Sequence variants of an antibody Fv against a PAS domain-containing protein

The target is a PAS domain-containing protein from Emiliania huxleyi, and the binder is an antibody Fv, with its heavy and light variable chains written HC and LC and each chain numbered sequentially.

Target sequence: MASIVLDQGERIVAVNSAWTRLCGFSANEALGSSPKLLQGPKTDTREARAFAEACRLGSASTTLTNYRKDGSPFTHRIRSRRVLDASGRVYYLSEGREVHGGPAGR

Starting binder sequence: VH: EVQLQQSGADLVKPGASVKLSCTASGFTVTSYFIHWVKQRPEQGLEWIGRIYTKLGDIKYDPKFQGKATITTDTSSNTAYLQLSSLTSEDTAVYYCASGVTIPRLGMRYWGQGTSVTVSS VL: DIQMTQSPASLSASVGETVTITCRASGNVDFFVAWYQQKQGKSPQLLVYSASKLADGVPSRFSGSGSGTQYSLKINSLQPEDFGSYYCQHVDWEPSTFGGGTKLEIK

Predicted starting complex, target first:
Amino acid sequence: MASIVLDQGERIVAVNSAWTRLCGFSANEALGSSPKLLQGPKTDTREARAFAEACRLGSASTTLTNYRKDGSPFTHRIRSRRVLDASGRVYYLSEGREVHGGPAGR
Amino acid sequence: EVQLQQSGADLVKPGASVKLSCTASGFTVTSYFIHWVKQRPEQGLEWIGRIYTKLGDIKYDPKFQGKATITTDTSSNTAYLQLSSLTSEDTAVYYCASGVTIPRLGMRYWGQGTSVTVSS
Amino acid sequence: DIQMTQSPASLSASVGETVTITCRASGNVDFFVAWYQQKQGKSPQLLVYSASKLADGVPSRFSGSGSGTQYSLKINSLQPEDFGSYYCQHVDWEPSTFGGGTKLEIK
Repeated sequence: MASIVLDQGERIVAVNSAWTRLCGFSANEALGSSPKLLQGPKTDTREARAFAEACRLGSASTTLTNYRKDGSPFTHRIRSRRVLDASGRVYYLSEGREVHGGPAGR
Repeated sequence: EVQLQQSGADLVKPGASVKLSCTASGFTVTSYFIHWVKQRPEQGLEWIGRIYTKLGDIKYDPKFQGKATITTDTSSNTAYLQLSSLTSEDTAVYYCASGVTIPRLGMRYWGQGTSVTVSS
Repeated sequence: DIQMTQSPASLSASVGETVTITCRASGNVDFFVAWYQQKQGKSPQLLVYSASKLADGVPSRFSGSGSGTQYSLKINSLQPEDFGSYYCQHVDWEPSTFGGGTKLEIK
């Protein structure tokens, strides 16, 4: 499962190899950046904003058109949840996958 | 190794058109973003526009709408910048550039530049 | 639509000094700012992308910072090869915009 971890400021602090394969960005390119890195011309930015706001309240899921490093779009199903570490610091754990749904996926 | 090789200098008359070329090696020009940049000695760098042929996506700075036309040719792995109705204001060096990535990561690779001189 | 206001337009400094060049964006650019160096007679070269990330091969004496509408390029301990022109750029899927440039000259 492609995964990232965001800090309280919503900056990427960890990615796994599945995320790198899905999105095309190296860990070096992603770490310290914003998840907005994946957004592009057809991304519904109001939905992305609503998703981020819901995640700050606990957890949420969304489906967005996002973009790989090479500029190709994909349908990105994302689930994220707010968690605390032992010191009380806030993180967001996000999992995502590409959805290949078309009419046949009904 | 990624390289962008541009066509040689042009001396052209006012009112004419010119077509500049930018040939890529190390990547496929139609699969990534190609940008064009103008530089006059007095004005620094000006972004003209870019093309992403894979999605048919072409964007221009409003100042270059109607002046510049950006195209690609897959068989020669070449991007082109055509400038129409040339005036002395078009006298500049023109660069092609690419990050071989989405636009938000900047332009890592640059051609050597093509000097265009519009003489009256 | 975003305009990048770069300052100063020119700057004189000695080898070994530290200098800072700034860019102000006319609106929020979400860290999507690049910095370029151009030596006289040569093509621009990418120094920094995503506001603070060094491009491969760029010396660590260069650093970028900023957020929102305010961004900076800092050059610690200037070397002779650092003199030239510097440009910031808002980089986006929509039209991109360069700052006006800063000419860094030897004092």

Every structure and outcome below is computed rather than measured: the effect of each variant comes from comparing a structure prediction model's scores for the interface.

The first variant is HC Thr101Phe + HC Arg104Leu, both in CDR-H3. It is much less likely to bind than the starting design, by the model, so the start remains the baseline. There, the side chain of HC Thr101 hydrogen-bonds to the backbone of the target's Lys69 and rests against that residue, while HC Arg104 hydrogen-bonds to the backbone of the target's Lys36 and Gln39. The variant has no reliably placed interface, so its new contacts cannot be read. A likely contribution is that neither phenylalanine nor leucine has a side chain able to hydrogen-bond, though the pair cannot be separated.

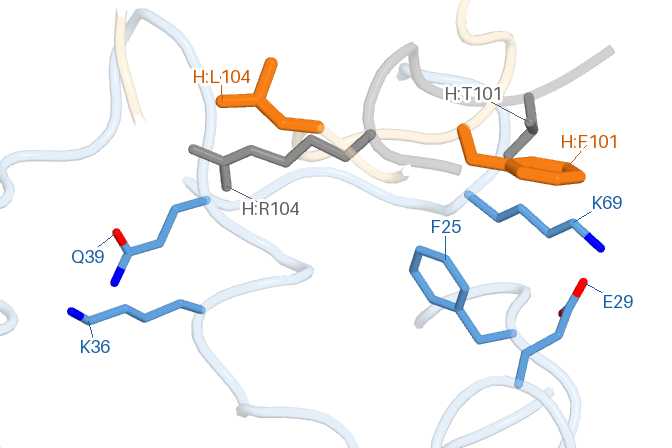
Close-up of HC Thr101Phe + HC Arg104Leu with the target's Phe25, Glu29, Lys36, Gln39 and Lys69; the old side chains are gray, the new ones orange and the target's residues blue. In every panel, a dashed line is a polar contact in that particular model; the text follows the consensus of the predictions, so the two can differ.

The next variant joins HC Lys54Ala in CDR-H2, HC Ile102Ala in CDR-H3 and LC Phe32Met in CDR-L1. Predicted affinity falls sharply, and the baseline is unchanged. In the baseline, HC Lys54 only grazes the target's Ser72. HC Ile102 does more, lying against the target's Phe25 and Lys69 and pairing backbone to backbone with Lys69, and LC Phe32 covers the target's Lys36 and Leu37. The model does not settle on a dependable arrangement for the variant. Alanine is much smaller than isoleucine and probably covers Phe25 less well, but the share of each mutation is unknown.

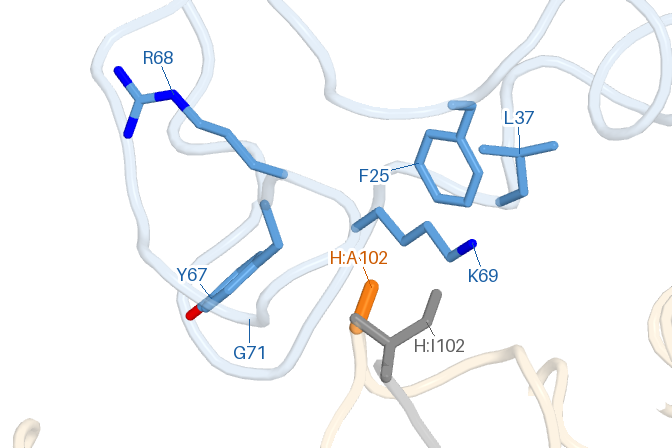
Close-up of HC Ile102Ala with the target's Phe25, Leu37, Tyr67, Arg68, Lys69 and Gly71.

HC Ile102Val + HC Arg104Phe keeps to CDR-H3. The variant is predicted to destabilize the complex strongly, and the start is still the baseline. Valine is close to isoleucine in size and character, so the first mutation is a mild one at the contact with the target's Phe25 and Lys69. The second is not: phenylalanine cannot supply the side-chain hydrogen bonds that HC Arg104 makes to the backbone of the target's Lys36 and Gln39. That loss may weigh heavily here, although no trustworthy pose is available to confirm it.

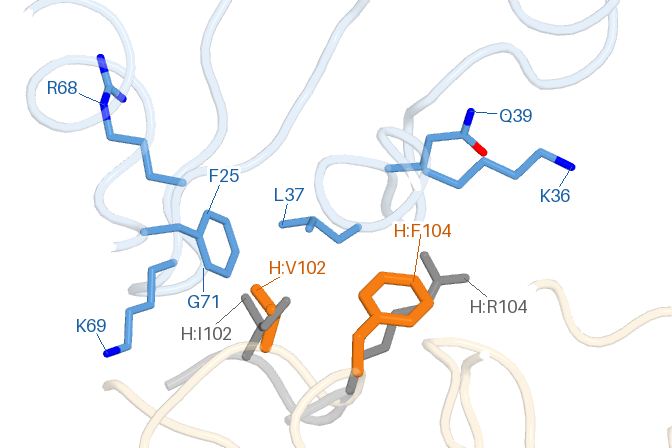
Close-up of HC Ile102Val + HC Arg104Phe with the target's Phe25, Lys36, Leu37, Gln39, Arg68, Lys69 and Gly71.

HC Arg104Gly + LC Trp93Phe changes CDR-H3 and CDR-L3 together. By the model it is far less likely to bind, and it is not carried forward. LC Trp93 is a broad contact in the baseline: its side chain hydrogen-bonds to the backbone of the target's Gln39 and lies over Gly40, Pro41, Tyr67 and Gly71. HC Arg104 also reaches the backbone of Gln39, as well as that of Lys36. Neither glycine nor phenylalanine can hydrogen-bond through its side chain, which plausibly leaves this stretch of the target poorly served. The placement of the variant is too uncertain to show what replaces these contacts.

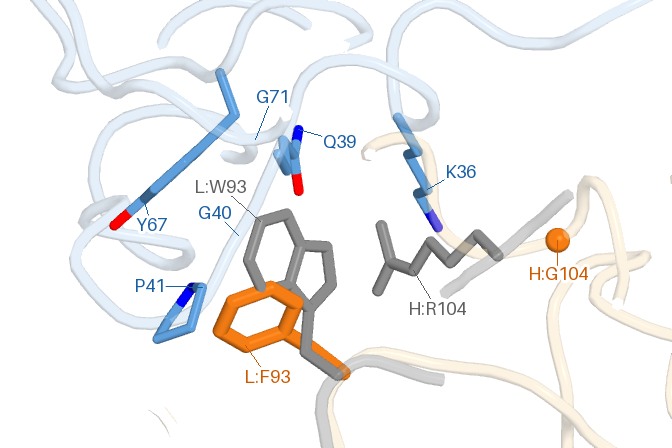
Close-up of LC Trp93Phe + HC Arg104Gly, the variant laid onto the earlier design's pose, with the target's Lys36, Gln39, Gly40, Pro41, Tyr67 and Gly71.

HC Tyr32Arg + HC Thr101Gly + HC Ile102Val combines one CDR-H1 mutation with two in CDR-H3. Predicted affinity rises by a large margin, and this variant becomes the baseline. The gain comes despite losses: HC Tyr32 rested on the target's Asp70, whereas HC Arg32 holds no steady contact, and HC Gly101 merely grazes Lys69 where threonine had hydrogen-bonded to its backbone. HC Val102 keeps everything isoleucine had, both the packing on the target's Phe25 and Lys69 and the backbone pairing with Lys69. In addition, HC Val100 and HC Leu105 now lie against Lys69. The small glycine may let its neighbors sit closer to the target, but no variant isolates it.

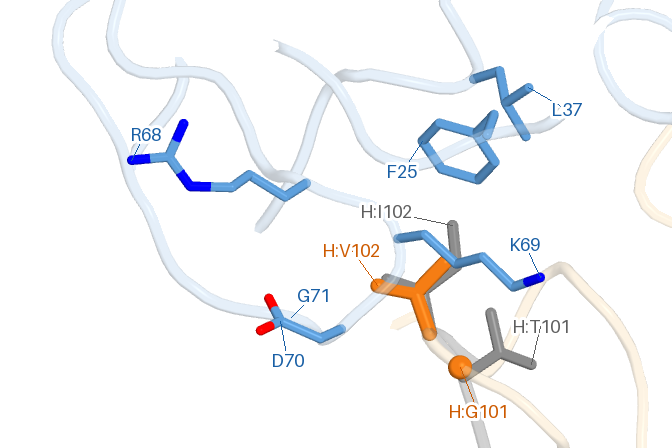
Close-up of HC Ile102Val + HC Thr101Gly with the target's Phe25, Leu37, Arg68, Lys69, Asp70 and Gly71.

HC Arg104Lys + HC Leu105His alters adjacent CDR-H3 residues. The variant is much less likely to bind than the new baseline, by the model, and is set aside. HC Lys104 still hydrogen-bonds to the backbone of the target's Lys36 and also touches Leu37, but it no longer reaches Gln39. HC His105 moves from the target's Phe25 and Lys69 to Glu29. Elsewhere, HC Leu55 leaves Pro73 and HC Val102 loses its backbone bond with Lys69, while LC Phe32 gains contact with Ser34. Histidine is more polar than leucine and so probably suits the greasy Phe25 less well.

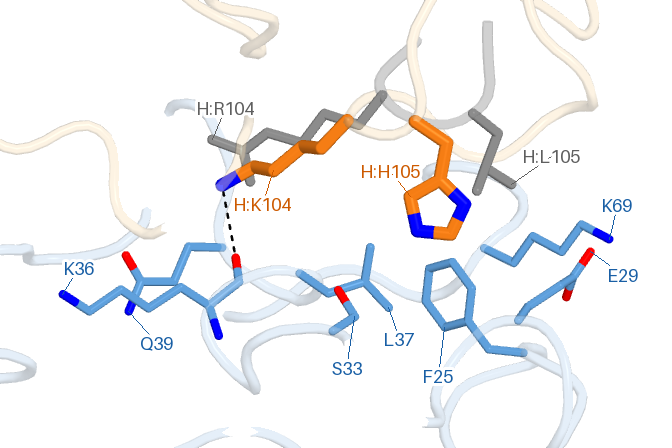
Close-up of HC Arg104Lys + HC Leu105His with the target's Phe25, Glu29, Ser33, Lys36, Leu37, Gln39 and Lys69.

HC Leu55Glu + HC Arg104His pairs a CDR-H2 mutation with one in CDR-H3. It is predicted to stabilize the complex, a plain gain, and it replaces the baseline. HC Glu55 rests on the target's Ser72 as well as Pro73, where leucine had touched Pro73 alone. HC His104 gives up the arginine's bonds to the backbone of Lys36 and Gln39, hydrogen-bonding instead to the backbone of Leu37 and packing on that residue. Being both polar and aromatic, histidine can plausibly do both jobs at once, though the benefit cannot be divided between the two mutations.

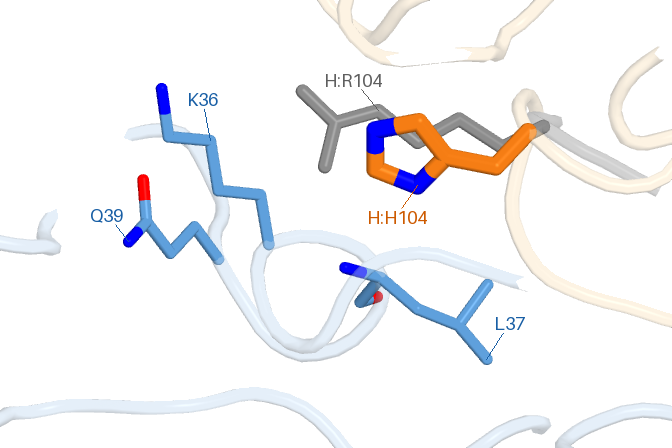
Close-up of HC Arg104His with the target's Lys36, Leu37 and Gln39.

HC Asp57Glu + HC Leu105Ile makes two conservative changes, in CDR-H2 and CDR-H3. Predicted affinity falls, clearly but less drastically than in the earlier failures, and the baseline stands. HC Asp57 has only a faint touch on the target's Pro41, and glutamate loses it. HC Ile105 stays on Lys69 but leaves Phe25, and LC Trp93 drops its contact with Gly71. Isoleucine is as greasy as leucine but differently branched, so shape may matter at this position.

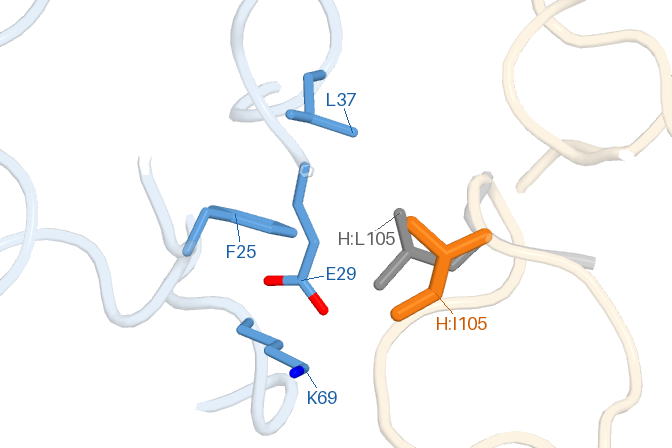
Close-up of HC Leu105Ile with the target's Phe25, Glu29, Leu37 and Lys69.

HC Gly101Arg + HC Leu105Gly + LC Trp93Phe spans CDR-H3 and CDR-L3. The model rates it far less likely to bind, and nothing is carried forward. The mutations replace a glycine that grazes the target's Lys69, a leucine packed on Phe25 and Lys69, and the tryptophan that spans Gln39, Gly40, Pro41, Tyr67 and Gly71. No firm pose emerges. Glycine at HC 105 has no side chain to cover Phe25, which is a probable part of the loss, but three simultaneous changes prevent any finer assignment.

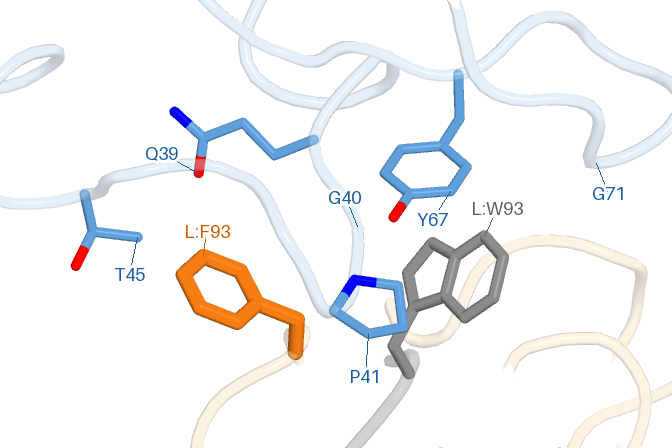
Close-up of LC Trp93Phe with the target's Gln39, Gly40, Pro41, Thr45, Tyr67 and Gly71.

HC His104Gly + HC Leu105Tyr again touches neighboring CDR-H3 positions. The variant is predicted to destabilize the complex severely, so the baseline stays. HC His104 had bonded to the backbone of the target's Leu37 and packed on its side, and glycine can do neither through a side chain. HC Leu105 had lain against Phe25 and Lys69; whether the larger, more polar tyrosine finds a place there is unclear, since the modelled interface is not dependable. The missing histidine is a reasonable partial explanation.

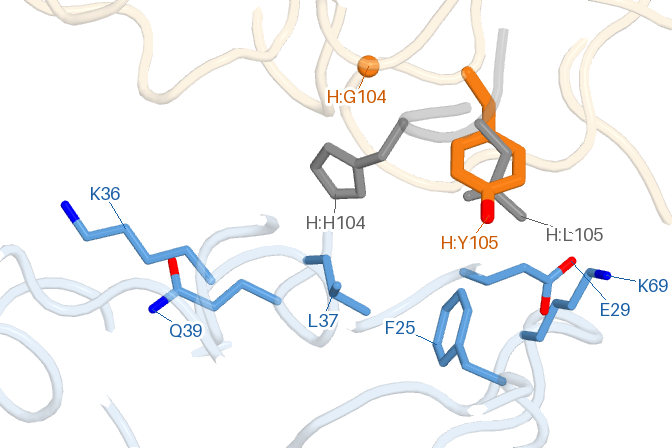
Close-up of HC Leu105Tyr + HC His104Gly with the target's Phe25, Glu29, Lys36, Leu37, Gln39 and Lys69.

LC Phe31Gly + LC Glu94Arg changes CDR-L1 and CDR-L3. It is more likely to bind, by the model, and becomes the baseline. The contacts do not explain why. LC Phe31 had rested on the target's Arg11, and LC Gly31 touches nothing steadily; position LC 94 has no steady contact before or after. LC Trp93 gains packing on Gln39, yet HC Lys54 loses a salt bridge with Asp70, HC His104 its bond to the backbone of Leu37, and LC Lys53 its bond to the backbone of Asn28. The safest reading is that LC Phe31 is dispensable in this combination.

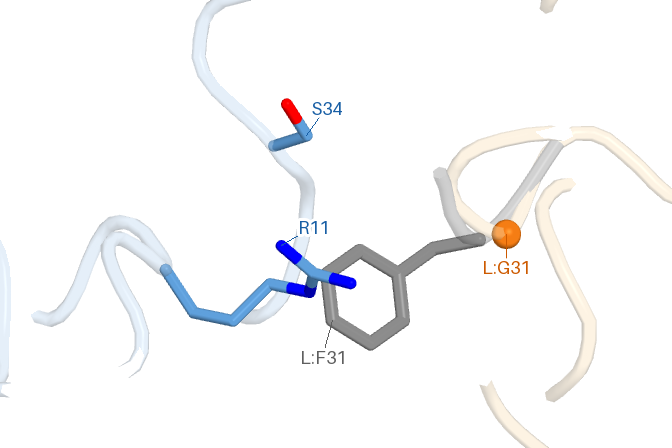
Close-up of LC Phe31Gly with the target's Arg11 and Ser34.

LC Phe32Leu + LC Tyr49Met pairs a CDR-L1 mutation with a framework one. Predicted affinity drops steeply, and the baseline is kept. LC Phe32 covers the target's Ser34, Lys36 and Leu37; leucine holds none of them steadily. LC Tyr49 only brushes Glu29, and methionine loses even that. HC Phe33, HC Glu55 and HC Leu105 also lose contacts with Gly71, Pro73 and Lys69 respectively. New contacts from HC Tyr52 and HC Lys54 to Asp70, and from HC Val100 to Lys69, do not compensate. Leucine lacks the flat aromatic ring of phenylalanine, which may be what this patch needs.

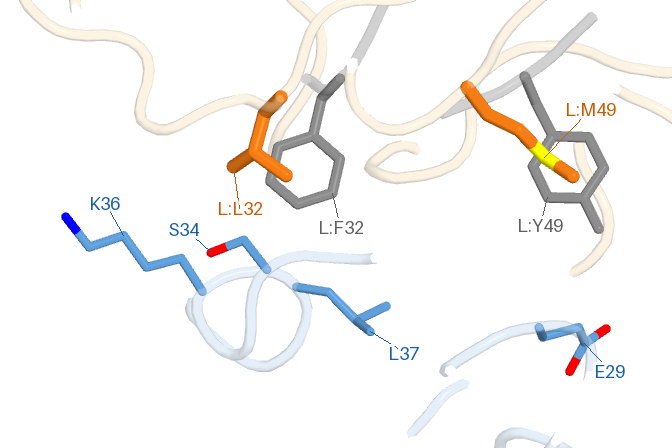
Close-up of LC Phe32Leu + LC Tyr49Met with the target's Glu29, Ser34, Lys36 and Leu37.

HC Gly101Glu + LC Phe32Trp enlarges a side chain in each chain. The model finds it much less likely to bind, and the baseline remains. HC Gly101 sits at the edge of the target's Lys69, where a negative charge might seem welcome, and tryptophan retains the aromatic character of LC Phe32 over Ser34, Lys36 and Leu37. Neither feature rescues the variant, whose arrangement is not predicted with confidence. Added bulk is a possible cause at either position.

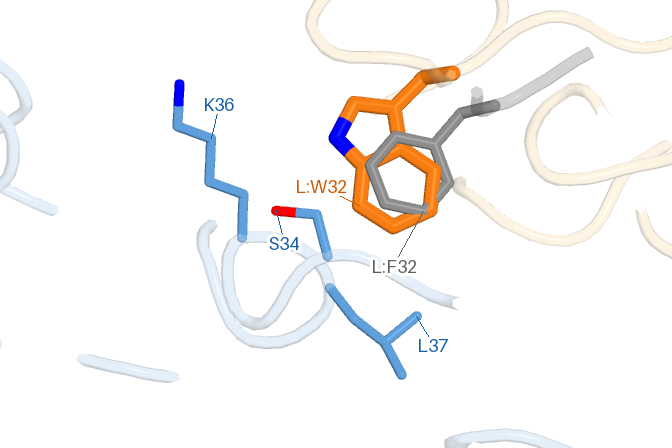
Close-up of LC Phe32Trp with the target's Ser34, Lys36 and Leu37.

HC Tyr52Thr + HC Leu105Tyr + LC Phe32Leu affects CDR-H2, CDR-H3 and CDR-L1. It is predicted to destabilize the complex strongly and is not adopted. In the baseline, HC Tyr52 hydrogen-bonds to the backbone of the target's Asp70 and packs on Gly71, HC Leu105 lies on Phe25 and Lys69, and LC Phe32 covers Ser34, Lys36 and Leu37. Threonine is much smaller than tyrosine and probably cannot fill the same space. All three positions carry contacts, however, and the uncertain pose leaves their shares open.

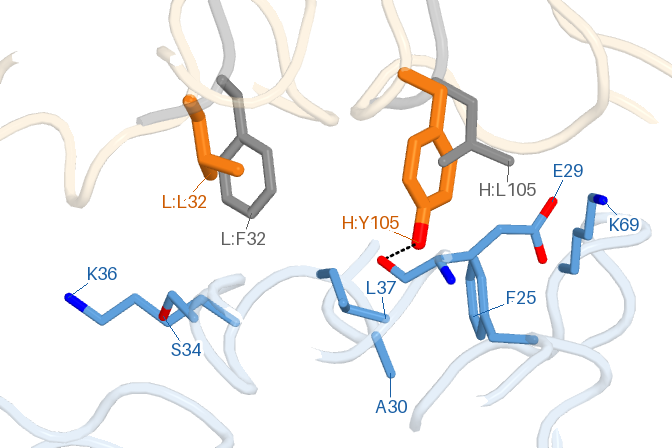
Close-up of HC Leu105Tyr + LC Phe32Leu with the target's Phe25, Glu29, Ala30, Ser34, Lys36, Leu37 and Lys69.

HC Glu55Asp + LC Phe32Val shortens one side chain in CDR-H2 and another in CDR-L1. Predicted affinity falls far below that of the baseline, which is retained. HC Asp55 loses the contact with the target's Pro73, and LC Val32 loses Ser34, Lys36 and Leu37. HC His104 also leaves Leu37, and LC Asp30 no longer packs on Lys36. LC Trp93 trades its packing on Gln39 for a bond to that residue's backbone and contact with Tyr67, while LC Lys53 gains a bond to the backbone of Asn28. Both new side chains are smaller, and probably too short to hold their contacts.

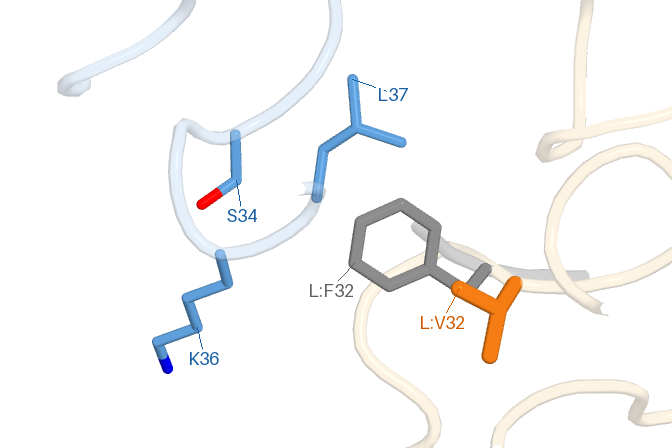
Close-up of LC Phe32Val with the target's Ser34, Lys36 and Leu37.

HC Gly101Asp + HC Leu105Tyr + LC Asp30Gln puts two mutations in CDR-H3 and one in CDR-L1. The variant is far less likely to bind, by the model, and the baseline does not change. LC Asp30 forms a salt bridge with the target's Lys36 and packs on it. Glutamine is neutral and cannot form that salt bridge, a likely part of the cost, but the accompanying changes beside Lys69 and Phe25 may matter as much. The model offers no settled pose to decide between them.

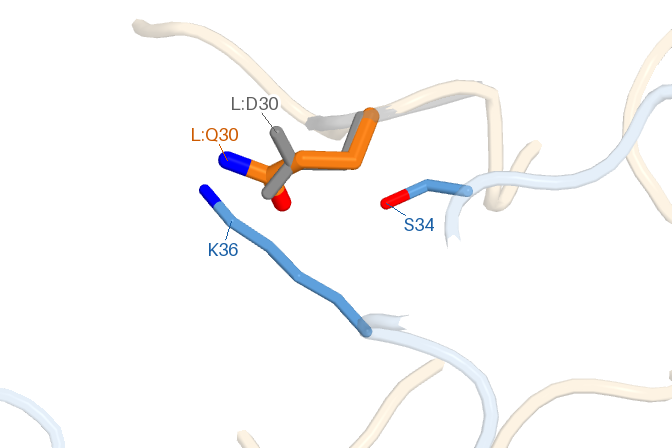
Close-up of LC Asp30Gln, the variant laid onto the earlier design's pose, with the target's Ser34 and Lys36.

The best design overall is therefore the variant that introduced LC Phe31Gly + LC Glu94Arg. Relative to the start it carries HC Tyr32Arg, HC Leu55Glu, HC Thr101Gly, HC Ile102Val, HC Arg104His, LC Phe31Gly and LC Glu94Arg, and it is predicted to bind far better.

Final binder sequence: VH: EVQLQQSGADLVKPGASVKLSCTASGFTVTSRFIHWVKQRPEQGLEWIGRIYTKEGDIKYDPKFQGKATITTDTSSNTAYLQLSSLTSEDTAVYYCASGVGVPHLGMRYWGQGTSVTVSS VL: DIQMTQSPASLSASVGETVTITCRASGNVDGFVAWYQQKQGKSPQLLVYSASKLADGVPSRFSGSGSGTQYSLKINSLQPEDFGSYYCQHVDWRPSTFGGGTKLEIK

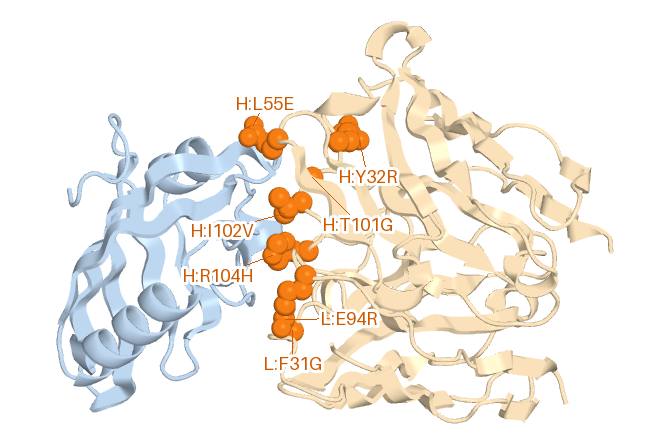
The whole final complex, with the target pale blue, the binder pale orange and the side chains that differ from the start shown as orange spheres.

For this target, the predictions favor a compact, greasy CDR-H3 against Phe25 and Lys69: valine at HC 102 and leucine at HC 105, where histidine, isoleucine, glycine and tyrosine all appear in weaker variants. They favor glycine at HC 101, with phenylalanine, arginine, glutamate and aspartate best avoided. At HC 104 they favor histidine, which can hydrogen-bond to the target's backbone and pack on Leu37; leucine, phenylalanine, glycine and lysine all accompany losses. HC Tyr52 is worth keeping for Asp70 and Gly71, and glutamate at HC 55 for Pro73. On the light chain, the predictions favor phenylalanine at LC 32 over Ser34, Lys36 and Leu37, an acidic LC Asp30 facing Lys36, and tryptophan at LC 93 along Gln39, Gly40 and Pro41. LC Phe31 appears expendable. Nearly all of these mutations were modelled in combination, so each preference is a lead for single-mutation tests rather than a settled rule.